Engineer: The site on this Bacillales head decoration protein poses a mixed chemical problem: oily and aromatic side chains lie among charged and polar ones, spread over loops and strands. How does a helical, 80-residue minibinder cover the first kind while satisfying the second?

The target sequence is: MNLVSNVSEFKYDSLIANVSFPIQTAAIALASGNGLLVRGSVLGKTADNSIILVGGETTATAEFILAEDVDTGDTAGSTVNAIVYVSGAFNRNALVFDGTATANDCEEDLKKFGIYLKAVL

The starting binder sequence is: GYSVEEIVEILLEMMVFTIKNSDNIDFLKDFMNYLTNILQKAIDEFDDEDDRLKLLDFKLHVEIKFMKKMLELEEEKKHQ

The two are predicted to dock like this:
């Protein structure tokens, strides 16, 4: 065991699309019981204000992008803290959805919150 | 000057050491701000857009890791 493994935790990816657009993070409470959600997942609020992955059977209005993997567990009925992006410019091809949803489906909702989707350069 | 890789290596080690060795939420917040301010100055000074994007990605990584630690400490206080 040594500190080298902790130093190598950071890897660059393609989620952040633009250096000039302000990016803001926040902590929010996600609905539990939806297993592992990965960085880049598009999250949204249901009618009951639960926050879940967008695109499944339950309708959720896109509002956030998950900043780091989070395990929401197997048991519904509670919440799990997660860190999300609440504004910024993101690569539309790096986003993750439930079901058959796409970036096109969510783009207008995300734009209302200051989240803009860009093509890969 | 330092390369992007050298900046990331040095600041990542400082972050990891601090997160492992402090449970003081106020100190963690101040140190997070210290590191992210260094990174913002570097982003502002570098000309290469790929380098600037890497620095931004790392700055956000630093913010995320400190926020995660502070949330964990806050949860521990609720259950005491």
């Amino acid at each position: 065991m040594n500190l080298v493994s902790n130093v190598s935790e950071f890897k660059y990816d393609s989620l952040i699309a633009n250096v000039s657009f302000p990016i803001q993070t926040a902590a929010i409470a996600l609905a539990s019981g939806n297993g592992l959600l990965v960085r880049g997942s598009v999250l949204g609020k249901t009618a009951d204000n639960s926050i879940i992955l967008v695109g499944g059977e339950t309708t959720a209005t896109a509002e956030f992008i998950l900043a780091e993997d989070v395990d929401t567990g197997d048991t519904a009925g509670s919440t799990v803290n997660a860190i999300v992006y609440v504004s910024g410019a993101f690569n539309r091809n790096a986003l993750v959805f439930d079901g058959t949803a796409t970036a096109n489906d969510c783009e207008e909702d995300l734009k209302k919150f200051g989240i803009y989707l860009k093509a890969v350069l | 000057g330092y390369s992007v890789e050298e900046i990331v290596e040095i600041l990542l080690e400082m972050m990891v050491f601090t997160i492992k060795n402090s449970d003081n939420i106020d100190f963690l917040k101040d140190f997070m701000n210290y590191l992210t301010n260094i990174l913002q100055k570097a982003i502002d000074e570098f000309d290469d857009e790929d380098d600037r994007l890497k620095l931004l990605d790392f700055k956000l990584h630093v913010e995320i890791k400190f926020m995660k630690k502070m949330l964990e400490l806050e949860e521990e206080k609720k259950h005491q």

Analyst: Mostly with its third helix, which runs from the target's loop residues Phe10, Tyr12, Ile16 and Val19 to its strand residues Ala26, Ala27 and Ile83. What each edit does is inferred by computation, so structures and outcomes alike are predictions, not measurements. Each candidate is compared with the template, the best binder so far.

Engineer: If the binder's Asp57 to Leu and Leu60 to Ile, both in helix 3, were the only differences, would binding stay the same?

Analyst: Yes, it is predicted to stay about the same, so the template stands. Leu57 escapes Asp57's repulsion from target Asp13 and reaches target Ile16, but gives up a salt bridge to target Arg39 and contact with target Phe10. Ile60 keeps target Ile23 and Tyr85 but loses Ile16. Gains and losses may cancel.

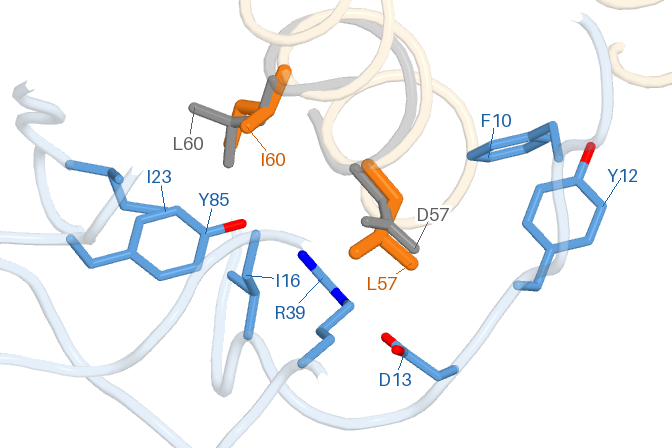
Asp57 to Leu and Leu60 to Ile, with old side chains gray, new ones orange, and target residues including Asp13, Ile16 and Arg39 blue. In every panel, a dashed line is a polar contact in that particular model; only those that persist from model to model count as bonds in the text.

Engineer: Do Lys20 to Ala in helix 1 and Glu49 to Gln in helix 3 reduce binding?

Analyst: No, predicted binding holds, and neither is kept. Binder position 20 has no stable contact in either form, and position 49 only grazes target Val19, so these charges seem to matter little.

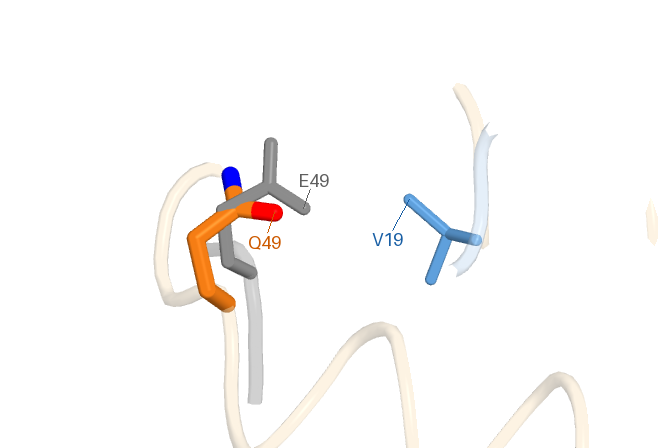
Glu49 to Gln beside target Val19.

Engineer: Would I regret ordering Leu12 to Arg, Lys20 to Phe, Leu53 to Phe and Leu60 to Tyr?

Analyst: Probably; predicted binding gets far worse, with no reliable placement of the binder. In the template, Leu12 in helix 1 covers target Phe10, while in helix 3 Leu53 covers target Ile16, Asn18 and Val19, and Leu60 covers target Ile16, Ile23 and Tyr85. Rings or a charge may not fit these spots, though no single edit can be blamed.

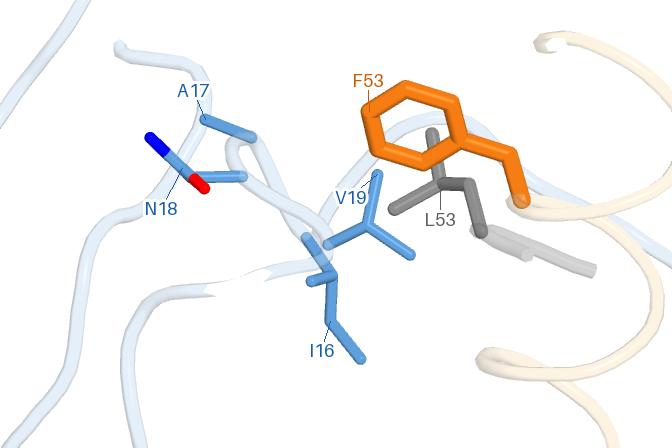
Leu53 to Phe near target Ile16, Asn18 and Val19.

Engineer: Would Glu13 to Ile and Lys20 to Leu in helix 1, with Lys65 to Asp and Glu75 to Arg in helix 3, hurt binding?

Analyst: Yes, they're predicted to hurt, so we drop them. Binder Lys65 forms a salt bridge with target Glu68, and Asp puts a like charge there instead, making it the likeliest cause. Ile13 stays clear, Leu20 skims target Leu3 and Val7, and Arg75 skims target Asn81.

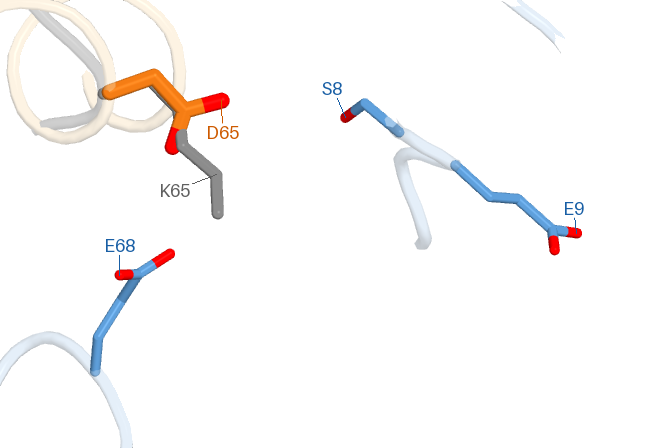
Lys65 to Asp near target Glu68.

Engineer: Better, worse or a tie for Leu71 to Val with Glu72 to Asp, late in helix 3?

Analyst: Far better in the prediction, and this becomes the template. Leu71 rests on target Ala27, whereas Val71 rests on target Asn81. Position 72 has no lasting contact either way, and binder Lys68 loses its salt bridge to target Glu68. Shorter side chains may let the helix settle against the strands, but the contacts hardly explain so large a gain.

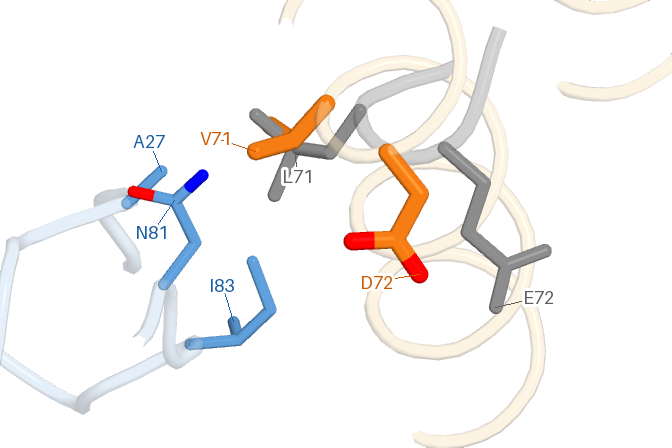
Leu71 to Val and Glu72 to Asp near target Ala27, Asn81 and Ile83.

Engineer: With only Leu12 to Phe and Ile64 to Phe changed, would binding stay the same?

Analyst: No, it is predicted to fall sharply, and the binder's position becomes uncertain. The template's Leu12 brushes target Ser8, Glu9 and Phe10, while Ile64, in helix 3, sits against target Ala67, Glu68, Ile83 and Tyr85. A rigid ring could crowd that site, though either edit may be responsible. Neither stays.

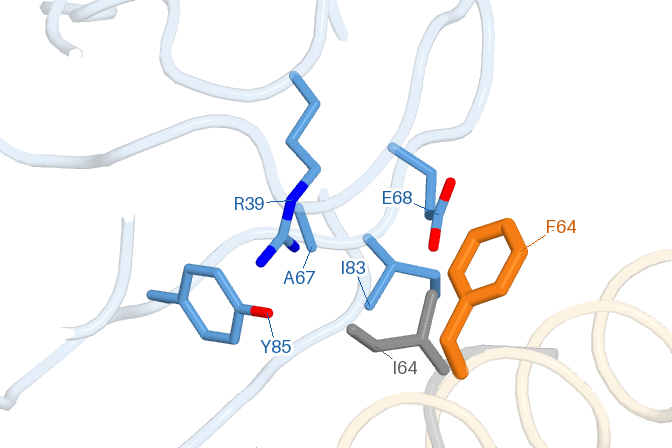
Ile64 to Phe among target Ala67, Glu68, Ile83 and Tyr85.

Engineer: Do Met67 to Trp, Lys68 to Arg, Val71 to Ile and Glu75 to His, all in helix 3, reduce binding?

Analyst: Yes, they reduce predicted binding and are discarded. Trp67 adds target Ala27 to methionine's contacts with target Thr25, Ala26 and Ile83. Arg68 trades target Ile83 for a salt bridge to target Glu68, Ile71 adds Ile83, and His75 loses a faint touch on target Asn81. Binder Leu60 also leaves target Tyr85, so the added bulk may shift the helix.

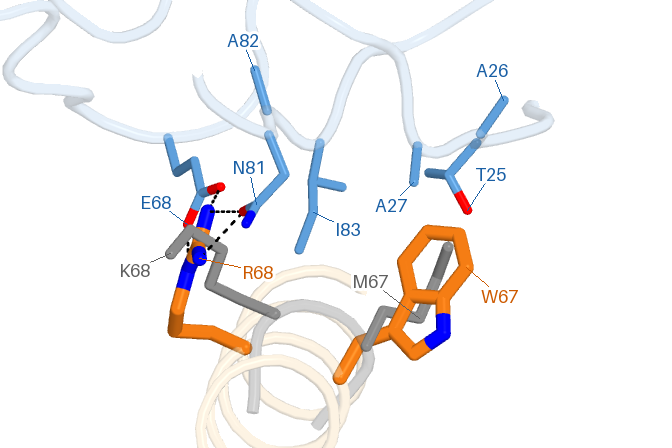
Met67 to Trp and Lys68 to Arg near target Thr25, Ala26, Ala27, Glu68 and Ile83.

Engineer: Would I regret ordering Ile64 to Ala with Glu76 to Ile?

Analyst: No, predicted binding improves, and both enter the template. Of isoleucine's contacts, Ala64 keeps only target Ile83, while position 76, near the binder's end, stays off the target. Elsewhere, binder Val16 gains target Val7 and binder Val71 gains target Ala27. A small residue at 64 may let the binder sit closer, although that edit isn't isolated.

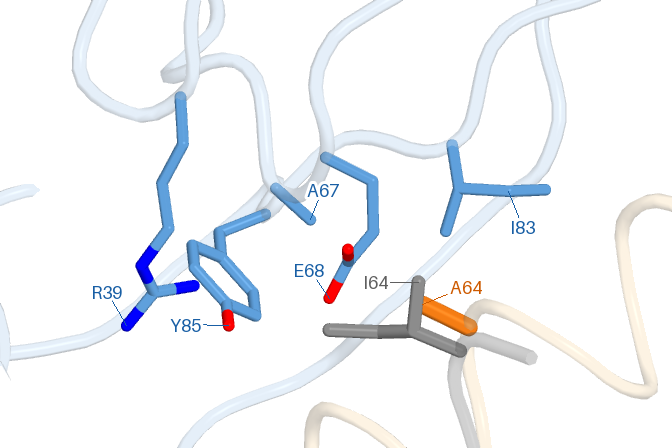
Ile64 to Ala among target Ala67, Glu68, Ile83 and Tyr85.

Engineer: Would Lys54 to Met, Phe58 to Leu, Lys68 to Arg and Asp72 to Lys, along helix 3, hurt?

Analyst: Yes, they're predicted to hurt badly, so the template stays. Met54 and Leu58 retain target Tyr12 and Phe10, respectively, and binder Leu53 gains Tyr12. The losses gather at the strands. Asp72 hydrogen-bonds to target Asn81 in this template, and Lys72 doesn't. Arg68 again swaps target Ile83 for target Glu68, and binder Val71 leaves target Ala27. Together these plausibly loosen that end.

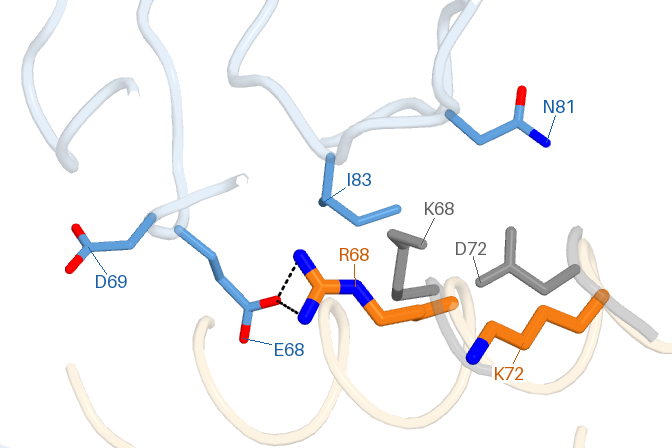
Lys68 to Arg and Asp72 to Lys near target Glu68, Asn81 and Ile83.

Engineer: How would you tag Leu60 to Val alone: better, worse or a tie?

Analyst: Worse, by prediction, so leucine stays. Valine keeps target Ile23 and Tyr85 but loses target Ile16, presumably being too short to span the oily patch. New contacts from binder Leu56, Asp57 and Glu63, to target Ile23, Ile16 and Thr25 respectively, don't compensate.

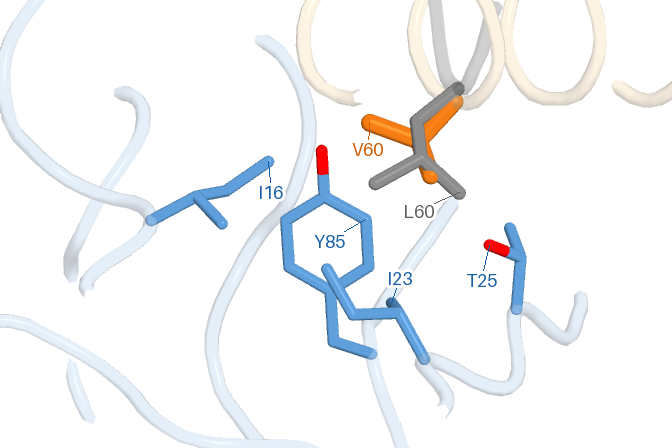
Leu60 to Val beside target Ile16, Ile23 and Tyr85.

Engineer: If Leu12 to Val were the only difference, would binding stay the same?

Analyst: Yes, about the same in the prediction, and it isn't adopted. Valine keeps target Phe10 and adds target Asn6. Nearby contacts reshuffle: binder Met15 gains Phe10, while binder Asp57 loses it, along with a hydrogen bond to the backbone of target Asp13.

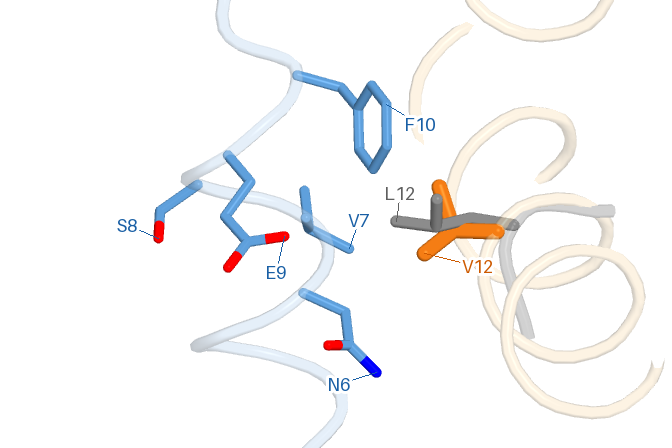
Leu12 to Val beside target Asn6 and Phe10.

Engineer: Does Leu12 to Asn reduce binding?

Analyst: No, it increases predicted binding and gives a new template. Asn12 only brushes target Ser8, Glu9 and Phe10, where leucine lies firmly on Phe10. Binder Val8 gains target Tyr12 and binder Leu53 gains target Ile16, while binder Val16 leaves target Val7. The benefit may be indirect, since asparagine's own contacts don't explain it.

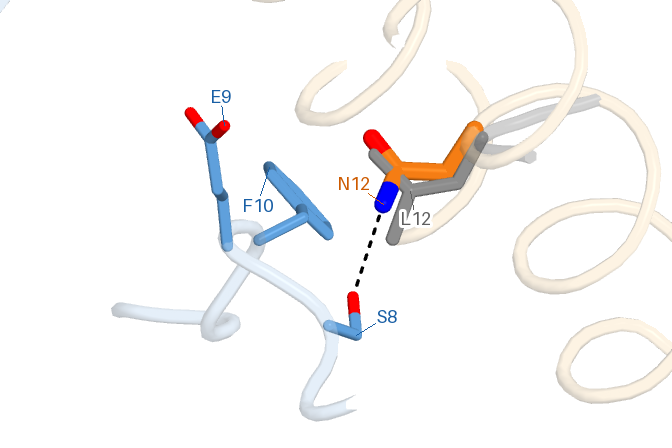
Leu12 to Asn beside target Ser8, Glu9 and Phe10.

Engineer: Would I regret Glu5 to Tyr in helix 1, with Arg52 to Leu, Leu53 to Arg and Met67 to Ile in helix 3?

Analyst: Not really; predicted binding is about unchanged, as is the template. Tyr5 firms up a glancing contact with target Tyr12, while Leu52 loosens on target Val19. Arg53 loses target Asn18 but keeps target Ile16 and Val19, probably through its hydrocarbon stem. Ile67 loses target Thr25 and Ala26, retaining Ile83. The aromatic gain may offset these losses.

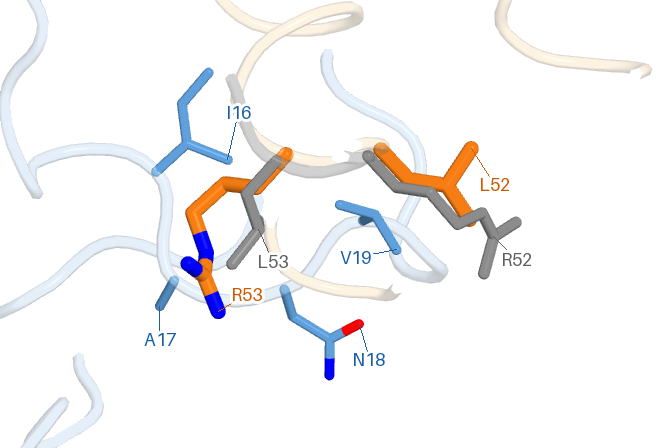
Leu53 to Arg and Arg52 to Leu near target Ile16, Asn18 and Val19.

Engineer: Would Asn12 to Leu, Asp26 to Glu, Asp57 to Gln and Met70 to Ile hurt?

Analyst: No, they're predicted to help, and all join the template. Gln57 keeps the hydrogen bond to target Asp13's backbone without repelling its side chain. It gives up target Arg39 and Phe10 but lies against target Tyr12 and Ile16. That makes it the likeliest contributor, though it isn't isolated. Leu12 only grazes the target, and Glu26 in helix 2 and Ile70 in helix 3 stay clear.

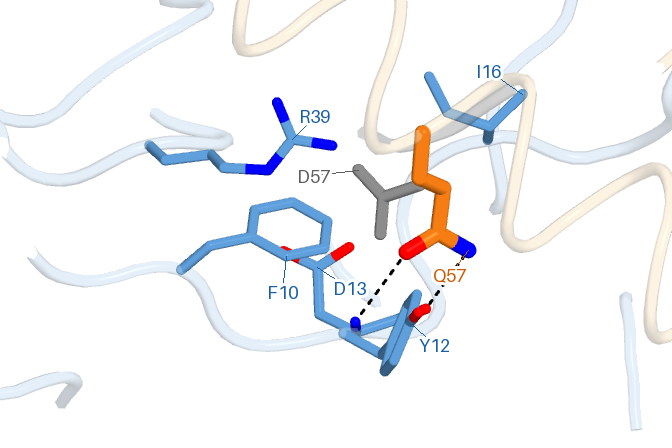
Asp57 to Gln among target Phe10, Tyr12, Asp13, Ile16 and Arg39.

Engineer: What tag goes on Met67 to Phe with Asp72 to Ser?

Analyst: Worse, as modelled, so neither is kept. Phe67 touches target Thr25 and Ala26 just as methionine does, but Ser72 loses the hydrogen bond to target Asn81. Binder Lys68 also lets go of Asn81, and binder His61 loses its hydrogen bond to target Glu68. Those polar losses probably matter, whichever edit causes them.

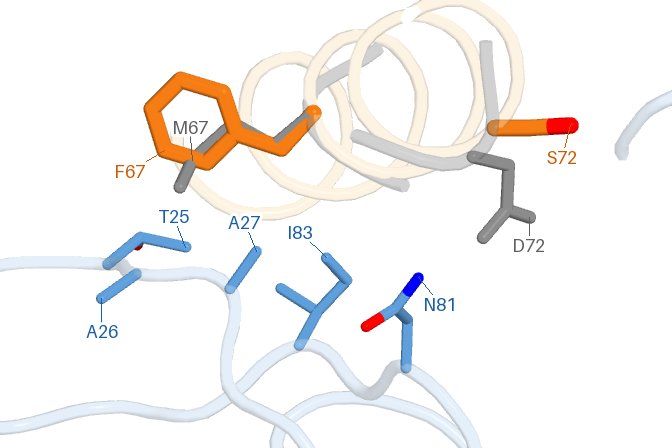
Met67 to Phe and Asp72 to Ser near target Thr25, Ala26 and Asn81.

Engineer: With only Leu60 to Ile and Glu75 to Gln changed, would binding stay the same?

Analyst: No, it is predicted to decrease, so the template stands. Gln75 turns a faint touch on target Asn81 into a hydrogen bond, but Ile60 loses target Ile16, as valine does, and binder Val16 leaves target Ser8. Position 60 is the likelier cause; in the earlier tie, the accompanying Leu57 may mask isoleucine's cost.

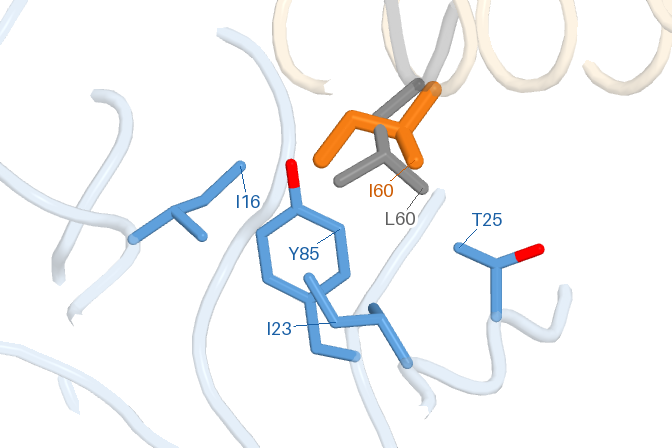
Leu60 to Ile beside target Ile16, Ile23 and Tyr85.

Engineer: Which binder comes out best overall?

Analyst: The current template, predicted to bind far better than the start, with a confidently modelled interface. It carries Asp26 to Glu, Asp57 to Gln, Ile64 to Ala, Met70 to Ile, Leu71 to Val, Glu72 to Asp and Glu76 to Ile.

Its sequence is: GYSVEEIVEILLEMMVFTIKNSDNIEFLKDFMNYLTNILQKAIDEFDDEDDRLKLLQFKLHVEAKFMKKIVDLEEIKKHQ

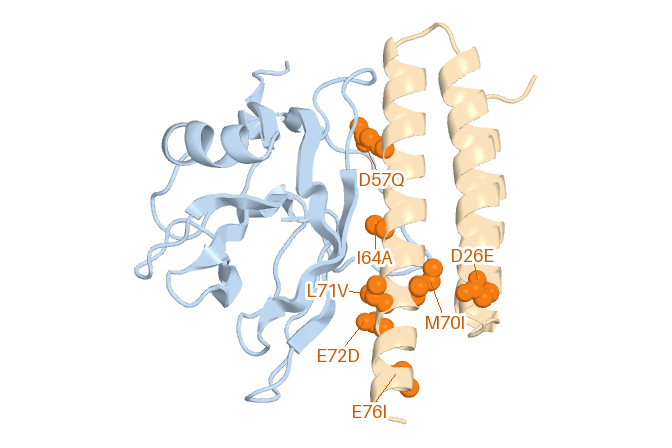
The final complex, with the target pale blue, the binder pale orange and side chains that differ from the start as orange spheres.

Engineer: So what does this target want from a binder?

Analyst: The predictions favor a helix with closely fitted side chains. The clearest case is binder Leu60, spanning target Ile16, Ile23 and Tyr85. Binder Leu53, Leu56 and Phe58 cover target Ile16, Val19 and Phe10, and neutral, hydrogen-bonding Gln57 suits the spot beside acidic target Asp13. Toward the strands, the favored binder has small Ala64 and Val71 with flexible Met67. Its Lys68 and Asp72 hydrogen-bond to target Asn81, while its His61 and Lys65 pair with target Glu68. Binder position 12 accepts leucine, valine or asparagine.

The predictions lean against valine or isoleucine at binder position 60, aromatic rings at 60, 64 or 67, an acid at 65, arginine at 68, and lysine or serine at 72. Most of those warnings come from combined edits, so they are less certain than the preference for leucine over valine at 60.